Side-chain preferences of a nanobody directed at a Veillonella DUF1659 protein

A helix leucine, contacted by every CDR loop of the starting nanobody, was the most distinctive residue of the site on the DUF1659 domain-containing protein from Veillonella. It belonged to a largely nonpolar helical face next to a strand. Binding was never measured, and all structures and outcomes described here were computed by structure prediction.

Target sequence: MAELKRTKLVLRFNIGTEEKPKYKDVTFTRVAEEATDDAVKIVGTALAGLYENTIADVIRVNEVSLGH

Starting nanobody: QVQLQESGGGLVQAGGSLRLSCTTSGFTSSRAVMSWFRQAPGEEREFVGAISTGKGVTDYADSVEGRFTISRDNAKNTFYLQMNSLKTEDTAVYYCARLDVSPSRDDYSFEDYVWGQGTQVTVSS

The two are predicted to dock like this:
Amino acid sequence: MAELKRTKLVLRFNIGTEEKPKYKDVTFTRVAEEATDDAVKIVGTALAGLYENTIADVIRVNEVSLGH
Amino acid sequence: QVQLQESGGGLVQAGGSLRLSCTTSGFTSSRAVMSWFRQAPGEEREFVGAISTGKGVTDYADSVEGRFTISRDNAKNTFYLQMNSLKTEDTAVYYCARLDVSPSRDDYSFEDYVWGQGTQVTVSS
């Protein structure tokens, strides 16, 4: 069983232009591991509203231990 | 110290509308996400939607999108959940919550929310 999971939320902003994008990521590290993708997306989208830059993507990153 | 108080709950007929209010006190000027959650008996707490300070960006759970709207009135330190086209499955205790975001930290979890006491919404057929 996959035992250890850690979840990060990455807000990816476009700090360039639409034609020549350049990305800046802001990472939030203590997202509850049982949170659904919908919950993470809702919080992430709202969080993006705290920043001046245009949000390009809301990314969930899960770390899953496979054991050894 | 932030305190949150929900109001506006009650009994409403299916197809009807209800507006919930969440009044905050204490800190009102920091960066935050204000959220609505709900929990039906025997179920896990569910996100309904959220709104940011600053630009007021909103997002909603799929189950309520198009029917529910979050708004705020900064002058009254209040934010709202307008619920339209209510269904019996919308019956739950609704909670407002606030998640503060520090510009110097990137460590947040859903457990960092400050919660109100909840208000009951019952939708009858």

Residues are numbered sequentially along each chain, without an antibody numbering scheme. Every replacement was made in the binder, and each step was compared with the reference, the best design up to that point.

Step 1 put valine in place of Asp106, a CDR3 residue that grazed target Thr27. Predicted binding was weaker, and the reference stood. The variant had no reliable pose, so contacts could not explain the loss.

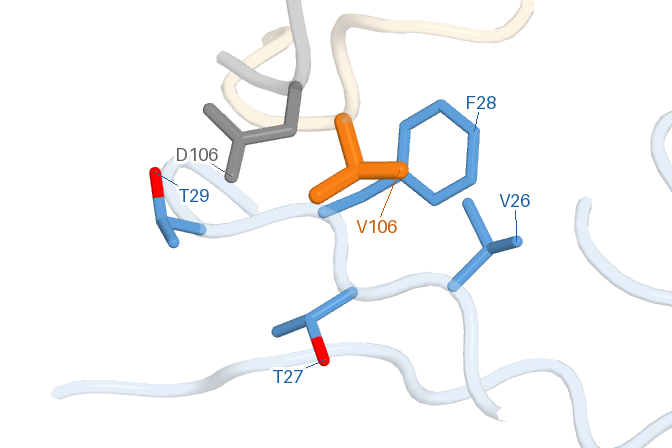
Valine in place of Asp106 near target Thr27, with the old side chain gray, the new one orange and target residues blue. Here and below, any dashes link polar atoms that lie close in one sampled model; the description keeps to bonds found in a majority of the models.

Step 2 combined leucine in place of Ala32 (CDR1), glutamate in place of Ile51 (CDR2) and proline in place of Tyr113 (CDR3). The original residues lightly touched target Leu50, Ala46 and Val43, respectively. The set was computed to be unfavorable and was dropped. No dependable pose emerged, but the new charge or the proline may have disturbed the nanobody's own structure.

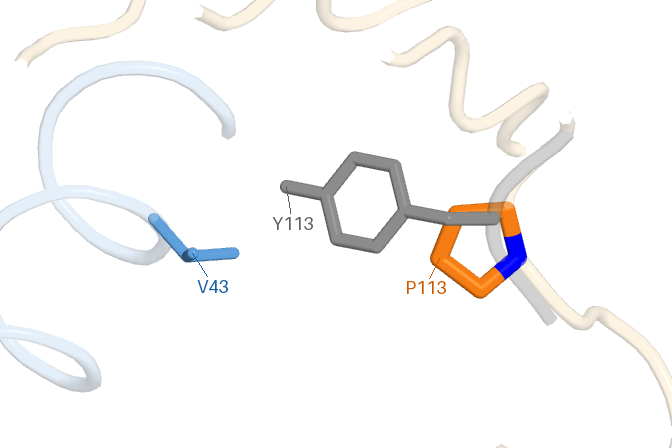
Proline in place of Tyr113, with target Val43.

Step 3 introduced glutamate in place of Val33, aspartate in place of Ser52 and glutamate in place of Asp106. Val33 in CDR1 had rested against target Ala46 and Leu47, and Ser52 in CDR2 against target Leu50, while Asp106 grazed target Thr27. The combination was predicted to impair binding and was not kept. Its placement was uncertain, although carboxylates would probably be costly to bury against a nonpolar helix.

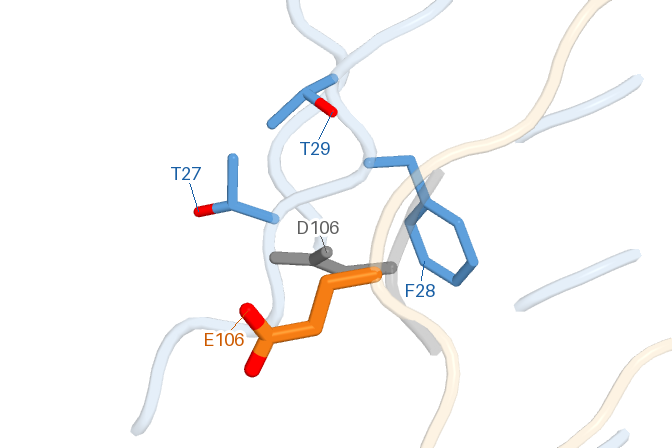
Glutamate in place of Asp106, with target Thr27, Phe28 and Thr29.

Step 4 altered CDR3 with phenylalanine in place of Leu99, histidine in place of Asp107 and leucine in place of Tyr113. Leu99 had made no steady target contact, while Asp107 and Tyr113 brushed target Thr29 and Val43, respectively. Predicted binding was much stronger, and the variant became the reference. Phe99 packed against target Phe28 and His107 against target Thr27, whereas Leu113 had no stable partner. Elsewhere, binder Phe110 gained contact with target Arg30. In CDR2, Lys55 lost its hydrogen bond to the backbone of target Tyr51, and Val57 left target Thr45 and Gly49. Closer engagement of the strand, including the new aromatic pairing, was a plausible cause, but no replacement was tested alone.

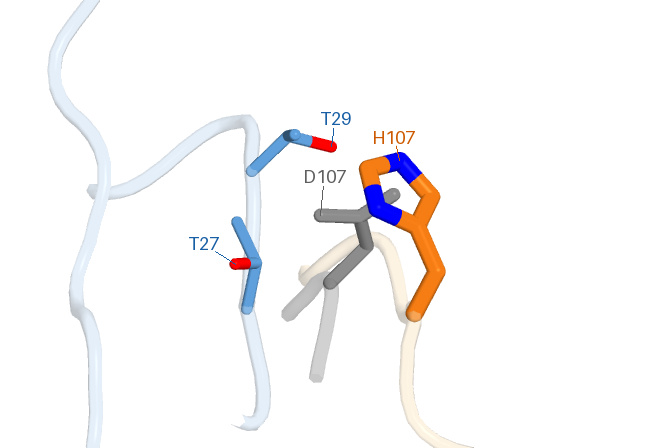
Histidine in place of Asp107, with target Thr27 and Thr29.

Step 5 placed valine in place of Ala32, which lay at the edge of contact with target Leu50. This was predicted to diminish binding, and alanine stayed. Valine touched that leucine just as lightly, so the contacts gave no explanation.

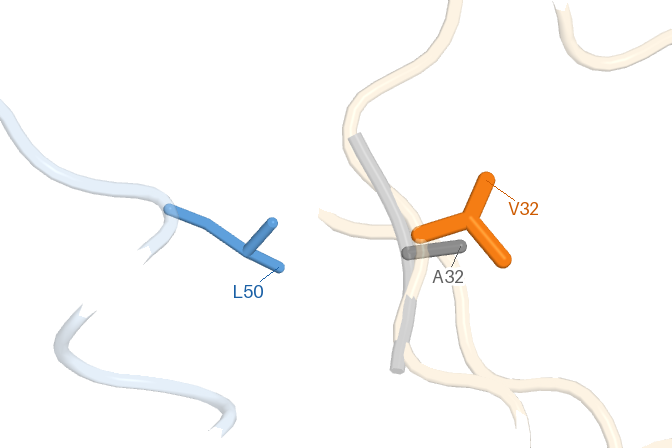
Valine in place of Ala32, with target Leu50.

Step 6 tested isoleucine in place of Met34, a CDR1 residue without a steady target contact. The replacement was predicted to improve binding and joined the reference. Ile34 also lacked a target partner, but binder Val101 gained packing against target Tyr51. The effect was probably indirect, perhaps through the way the branched side chain supported the loops.

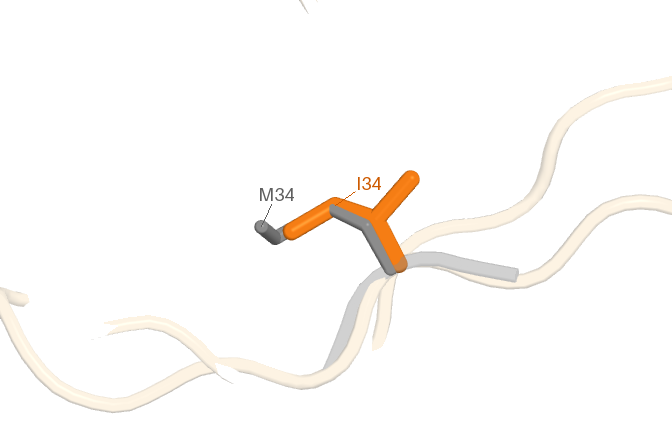
Isoleucine in place of Met34, with no target residue near enough to be drawn.

Step 7 put tyrosine in place of Val101, a CDR3 residue nestled against target Phe28, Leu50 and Tyr51. It was computed to be highly unfavorable and was discarded. Tyr101 packed against target Ala46 and Leu50 and hydrogen-bonded to the Ala46 backbone, and the pose shifted. Binder Val33, Phe37 and Phe47 picked up target Thr45, Ile42 and Lys41, respectively. However, Val33 left target Leu47, Phe47 left target Ala39, and binder Arg31 lost its hydrogen bond to the backbone of target Leu50. The ring was probably too large for the space that valine filled between strand and helix.

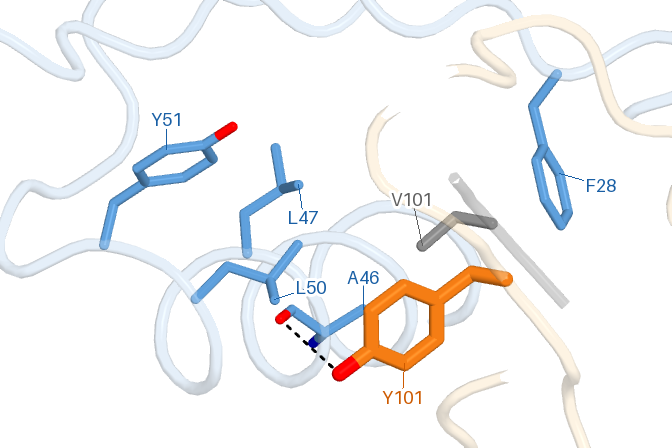
Tyrosine in place of Val101, with target Phe28, Ala46, Leu50 and Tyr51.

Step 8 introduced leucine in place of Ser109, which skimmed target Thr29 and Arg30 from CDR3. Predicted binding was far weaker, so serine remained. The complex could not be modelled reliably, but this part of the loop may have had little room for a larger side chain.

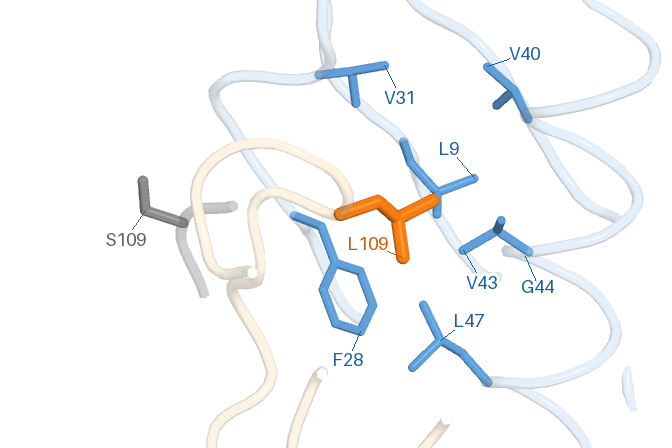
Leucine in place of Ser109, with target Leu9, Phe28, Val31, Val43 and Leu47.

Step 9 combined asparagine in place of Arg105, tyrosine in place of Asp106 and valine in place of Tyr108. Arg105 had grazed target Val26 and Tyr51. Asp106 and Tyr108 both packed against target Val26 and formed backbone hydrogen bonds with target Thr27, and Tyr108 also lay against target Phe28 and bonded to target Thr29. The set was predicted to impair binding severely and was dropped. No trustworthy pose resulted; the new side chains may have upset the backbone pairing between CDR3 and the target strand.

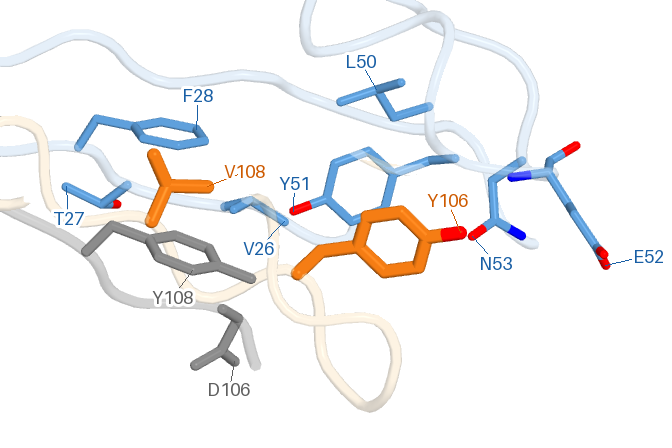
Valine in place of Tyr108 and tyrosine in place of Asp106, with target Val26, Thr27, Phe28 and Tyr51.

Step 10 brought leucine in place of Ser52, phenylalanine in place of His107 and valine in place of Phe110. In this reference, Ser52 only brushed target Ala46 and Leu50, as His107 did target Thr27. Phe110 sat among target Leu9, Phe28, Arg30, Val31 and Leu47, its backbone bonded to that of target Thr29. Predicted binding was much weaker, and the reference held. The pose was unresolved. Valine may have underfilled the mostly hydrophobic pocket, though the other replacements could also have contributed.

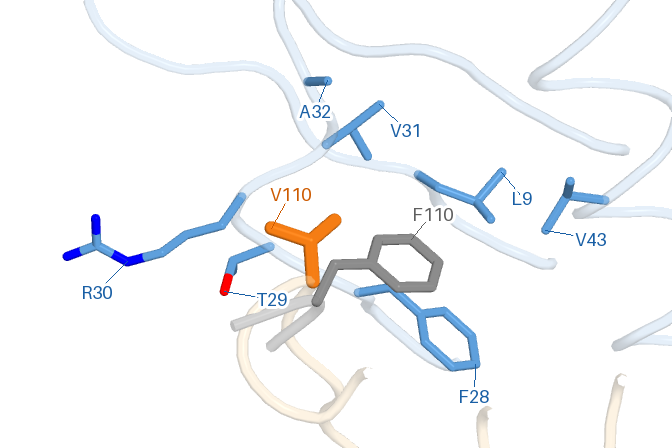
Valine in place of Phe110, with target Leu9, Phe28, Arg30 and Val31.

Step 11 tested phenylalanine in place of Thr53, a CDR2 residue in marginal contact with target Leu50. It was predicted to diminish binding sharply and was not retained. The ring found no steady partner. Binder Arg31 lost its hydrogen bond to target Leu50, while binder Phe47 and Val101 parted from target Ala39 and Phe28, respectively. The added bulk may have unsettled how the whole nanobody was seated.

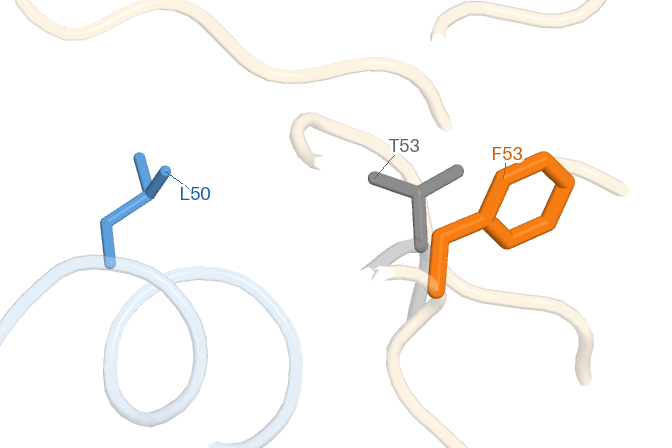
Phenylalanine in place of Thr53, with target Leu50.

Step 12 put threonine in place of Val33, tyrosine in place of Phe110 and leucine in place of Glu111. Val33 had covered target Ala46, Leu47 and Leu50, Phe110 filled its pocket, and Glu111 formed a salt bridge with target Arg30. Computed to be strongly unfavorable, the variant was set aside. Its contacts were uncertain, but adding hydroxyl groups at nonpolar surfaces and removing the charge could each have been costly.

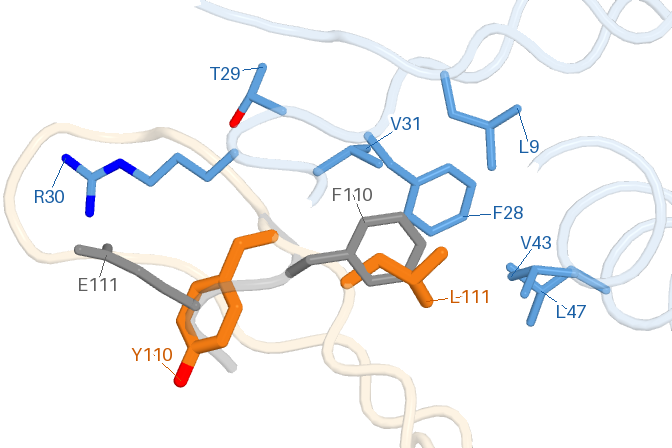
Tyrosine in place of Phe110 and leucine in place of Glu111, with target Leu9, Phe28, Arg30 and Leu47.

Step 13 combined tyrosine in place of Val101, leucine in place of Tyr108 and threonine in place of Ser109. Val101 had contacted target Phe28, Leu50 and Tyr51, Tyr108 lay along the target strand, and Ser109 skimmed target Thr29 and Arg30. Predicted binding was far weaker, leaving the reference unchanged. No clear pose was found. Tyr101 had been unfavorable alone and may have been sufficient to cause the loss.

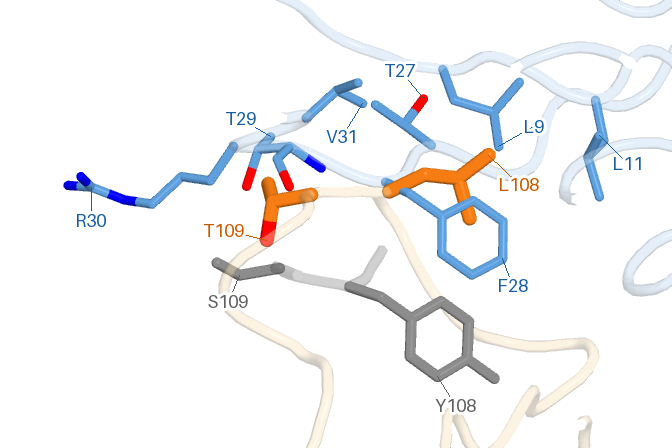
Leucine in place of Tyr108 and threonine in place of Ser109, with target Thr27, Phe28, Thr29 and Arg30.

Step 14 introduced glutamate in place of Ser102, glycine in place of His107 and histidine in place of Glu111. Ser102 and His107 had lightly touched target Tyr51 and Thr27, respectively, and Glu111 paired with target Arg30. The set was predicted to impair binding greatly and was discarded. Without a reliable pose, a lost salt bridge and a floppier CDR3 were only possible explanations.

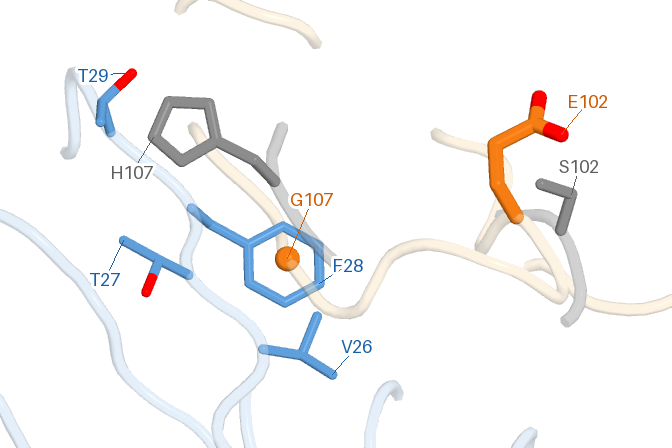
Glycine in place of His107 and glutamate in place of Ser102, with target Val26 through Thr29.

Step 15 brought isoleucine in place of Arg31, tyrosine in place of Asp106 and phenylalanine in place of Tyr108. Arg31 in CDR1 had packed against target Leu50 and bonded to its backbone, while the others paired with the target strand. The combination was computed to be very unfavorable and was dropped. The binder could not be placed with confidence, and may have lost its hold on both helix and strand.

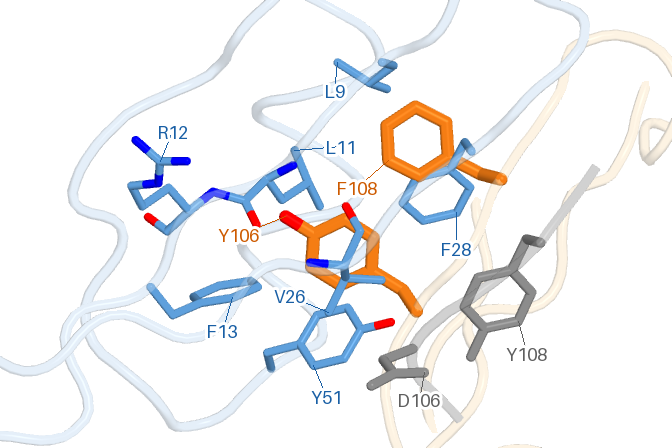
Phenylalanine in place of Tyr108 and tyrosine in place of Asp106, with target Val26, Phe28 and Tyr51.

Step 16 tested methionine in place of Asp106, which rested on target Val26 and shared a backbone hydrogen bond with target Thr27. Predicted binding was weaker, and aspartate stayed. Met106 kept the hydrogen bond but packed against target Lys24 instead of Val26. As valine had also been unfavorable here, a short, polar side chain seemed to suit the position.

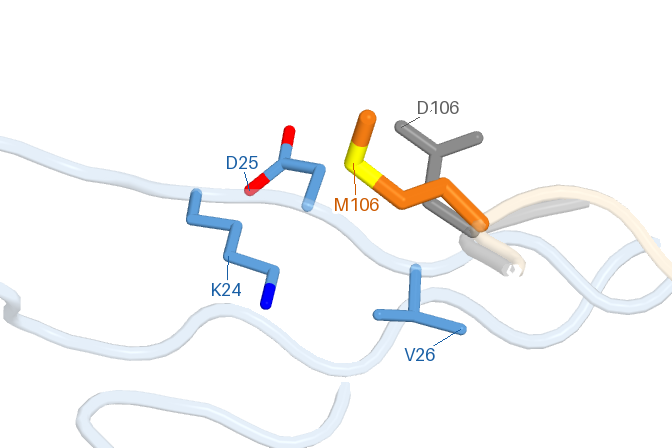
Methionine in place of Asp106, with target Lys24, Asp25 and Val26.

Step 17 put proline in place of Phe110, which occupied the pocket beside target Phe28 and bonded to the backbone of target Thr29. This was predicted to diminish binding greatly and was rejected. No dependable pose remained. Proline lacks both an aromatic ring and a backbone amide hydrogen, so packing and strand pairing may have suffered together.

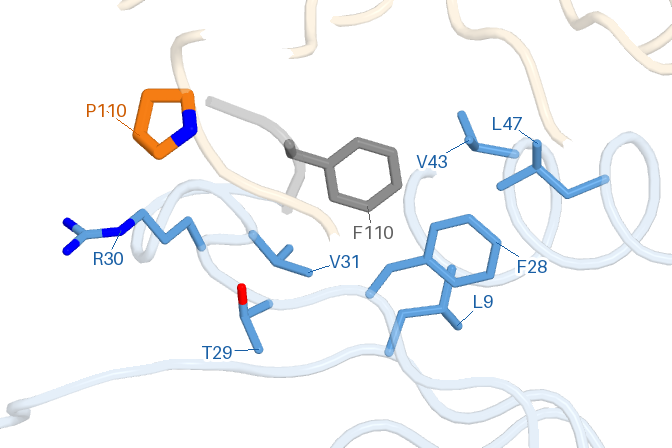
Proline in place of Phe110, with target Leu9, Phe28, Thr29, Val31 and Leu47.

Step 18 combined leucine in place of His107, methionine in place of Phe110 and glutamine in place of Glu111. The original residues had, respectively, grazed target Thr27, filled the pocket and paired with target Arg30. Predicted binding was much weaker, and the reference stood. The pose was indeterminate, but flexible methionine may have substituted poorly for the ring, or neutral glutamine for the charge.

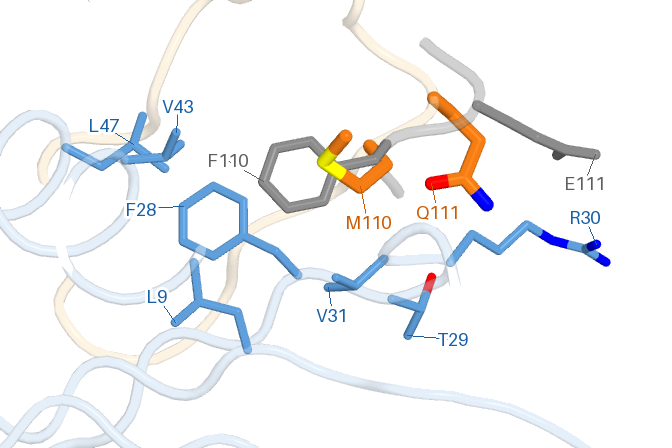
Methionine in place of Phe110 and glutamine in place of Glu111, with target Leu9, Phe28, Arg30 and Val31.

Step 19 introduced valine in place of Glu111, the salt-bridge partner of target Arg30. The replacement was computed to be highly unfavorable and was not kept. Although no reliable pose was obtained, the result suggested that the charge pair mattered, in keeping with every other variant that removed it.

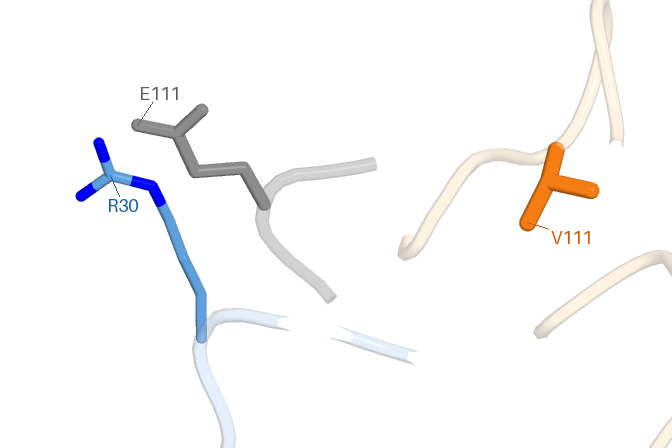
Valine in place of Glu111, with target Arg30.

The best design overall was the reference set at step 6, carrying Ile34, Phe99, His107 and Leu113. Its predicted binding was much stronger than that of the starting nanobody, and its interface was modelled with moderate confidence.

Final nanobody: QVQLQESGGGLVQAGGSLRLSCTTSGFTSSRAVISWFRQAPGEEREFVGAISTGKGVTDYADSVEGRFTISRDNAKNTFYLQMNSLKTEDTAVYYCARFDVSPSRDHYSFEDLVWGQGTQVTVSS

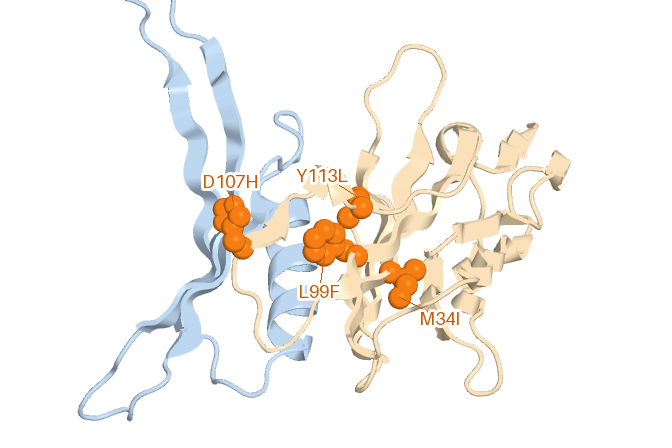
The whole final complex, with the target pale blue, the binder pale orange and side chains that differ from the start as orange spheres.

The predictions favored a CDR3 whose backbone paired with target Thr27 and Thr29 through binder Asp106, Tyr108 and Phe110. The preferred side chains were a short acid at 106, phenylalanine at 110 for the hydrophobic pocket and an acid at 111 opposite target Arg30. Around target Phe28, the best design held aromatic rings at 99 and 108 and a compact valine at 101, although the rings were only tested alongside other replacements. Binder Arg31, the nonpolar Val33 and framework Phe47 covered the target helix, and isoleucine at 34 appeared to help indirectly. Like charges remained between binder Glu44 and target Glu34 and between binder Asp62 and target Asp38, and relieving them went untested. The predictions disfavored added bulk at binder positions 32, 53, 101 and 109, combinations that made position 33 polar, and every variant that gave up Phe110 or Glu111.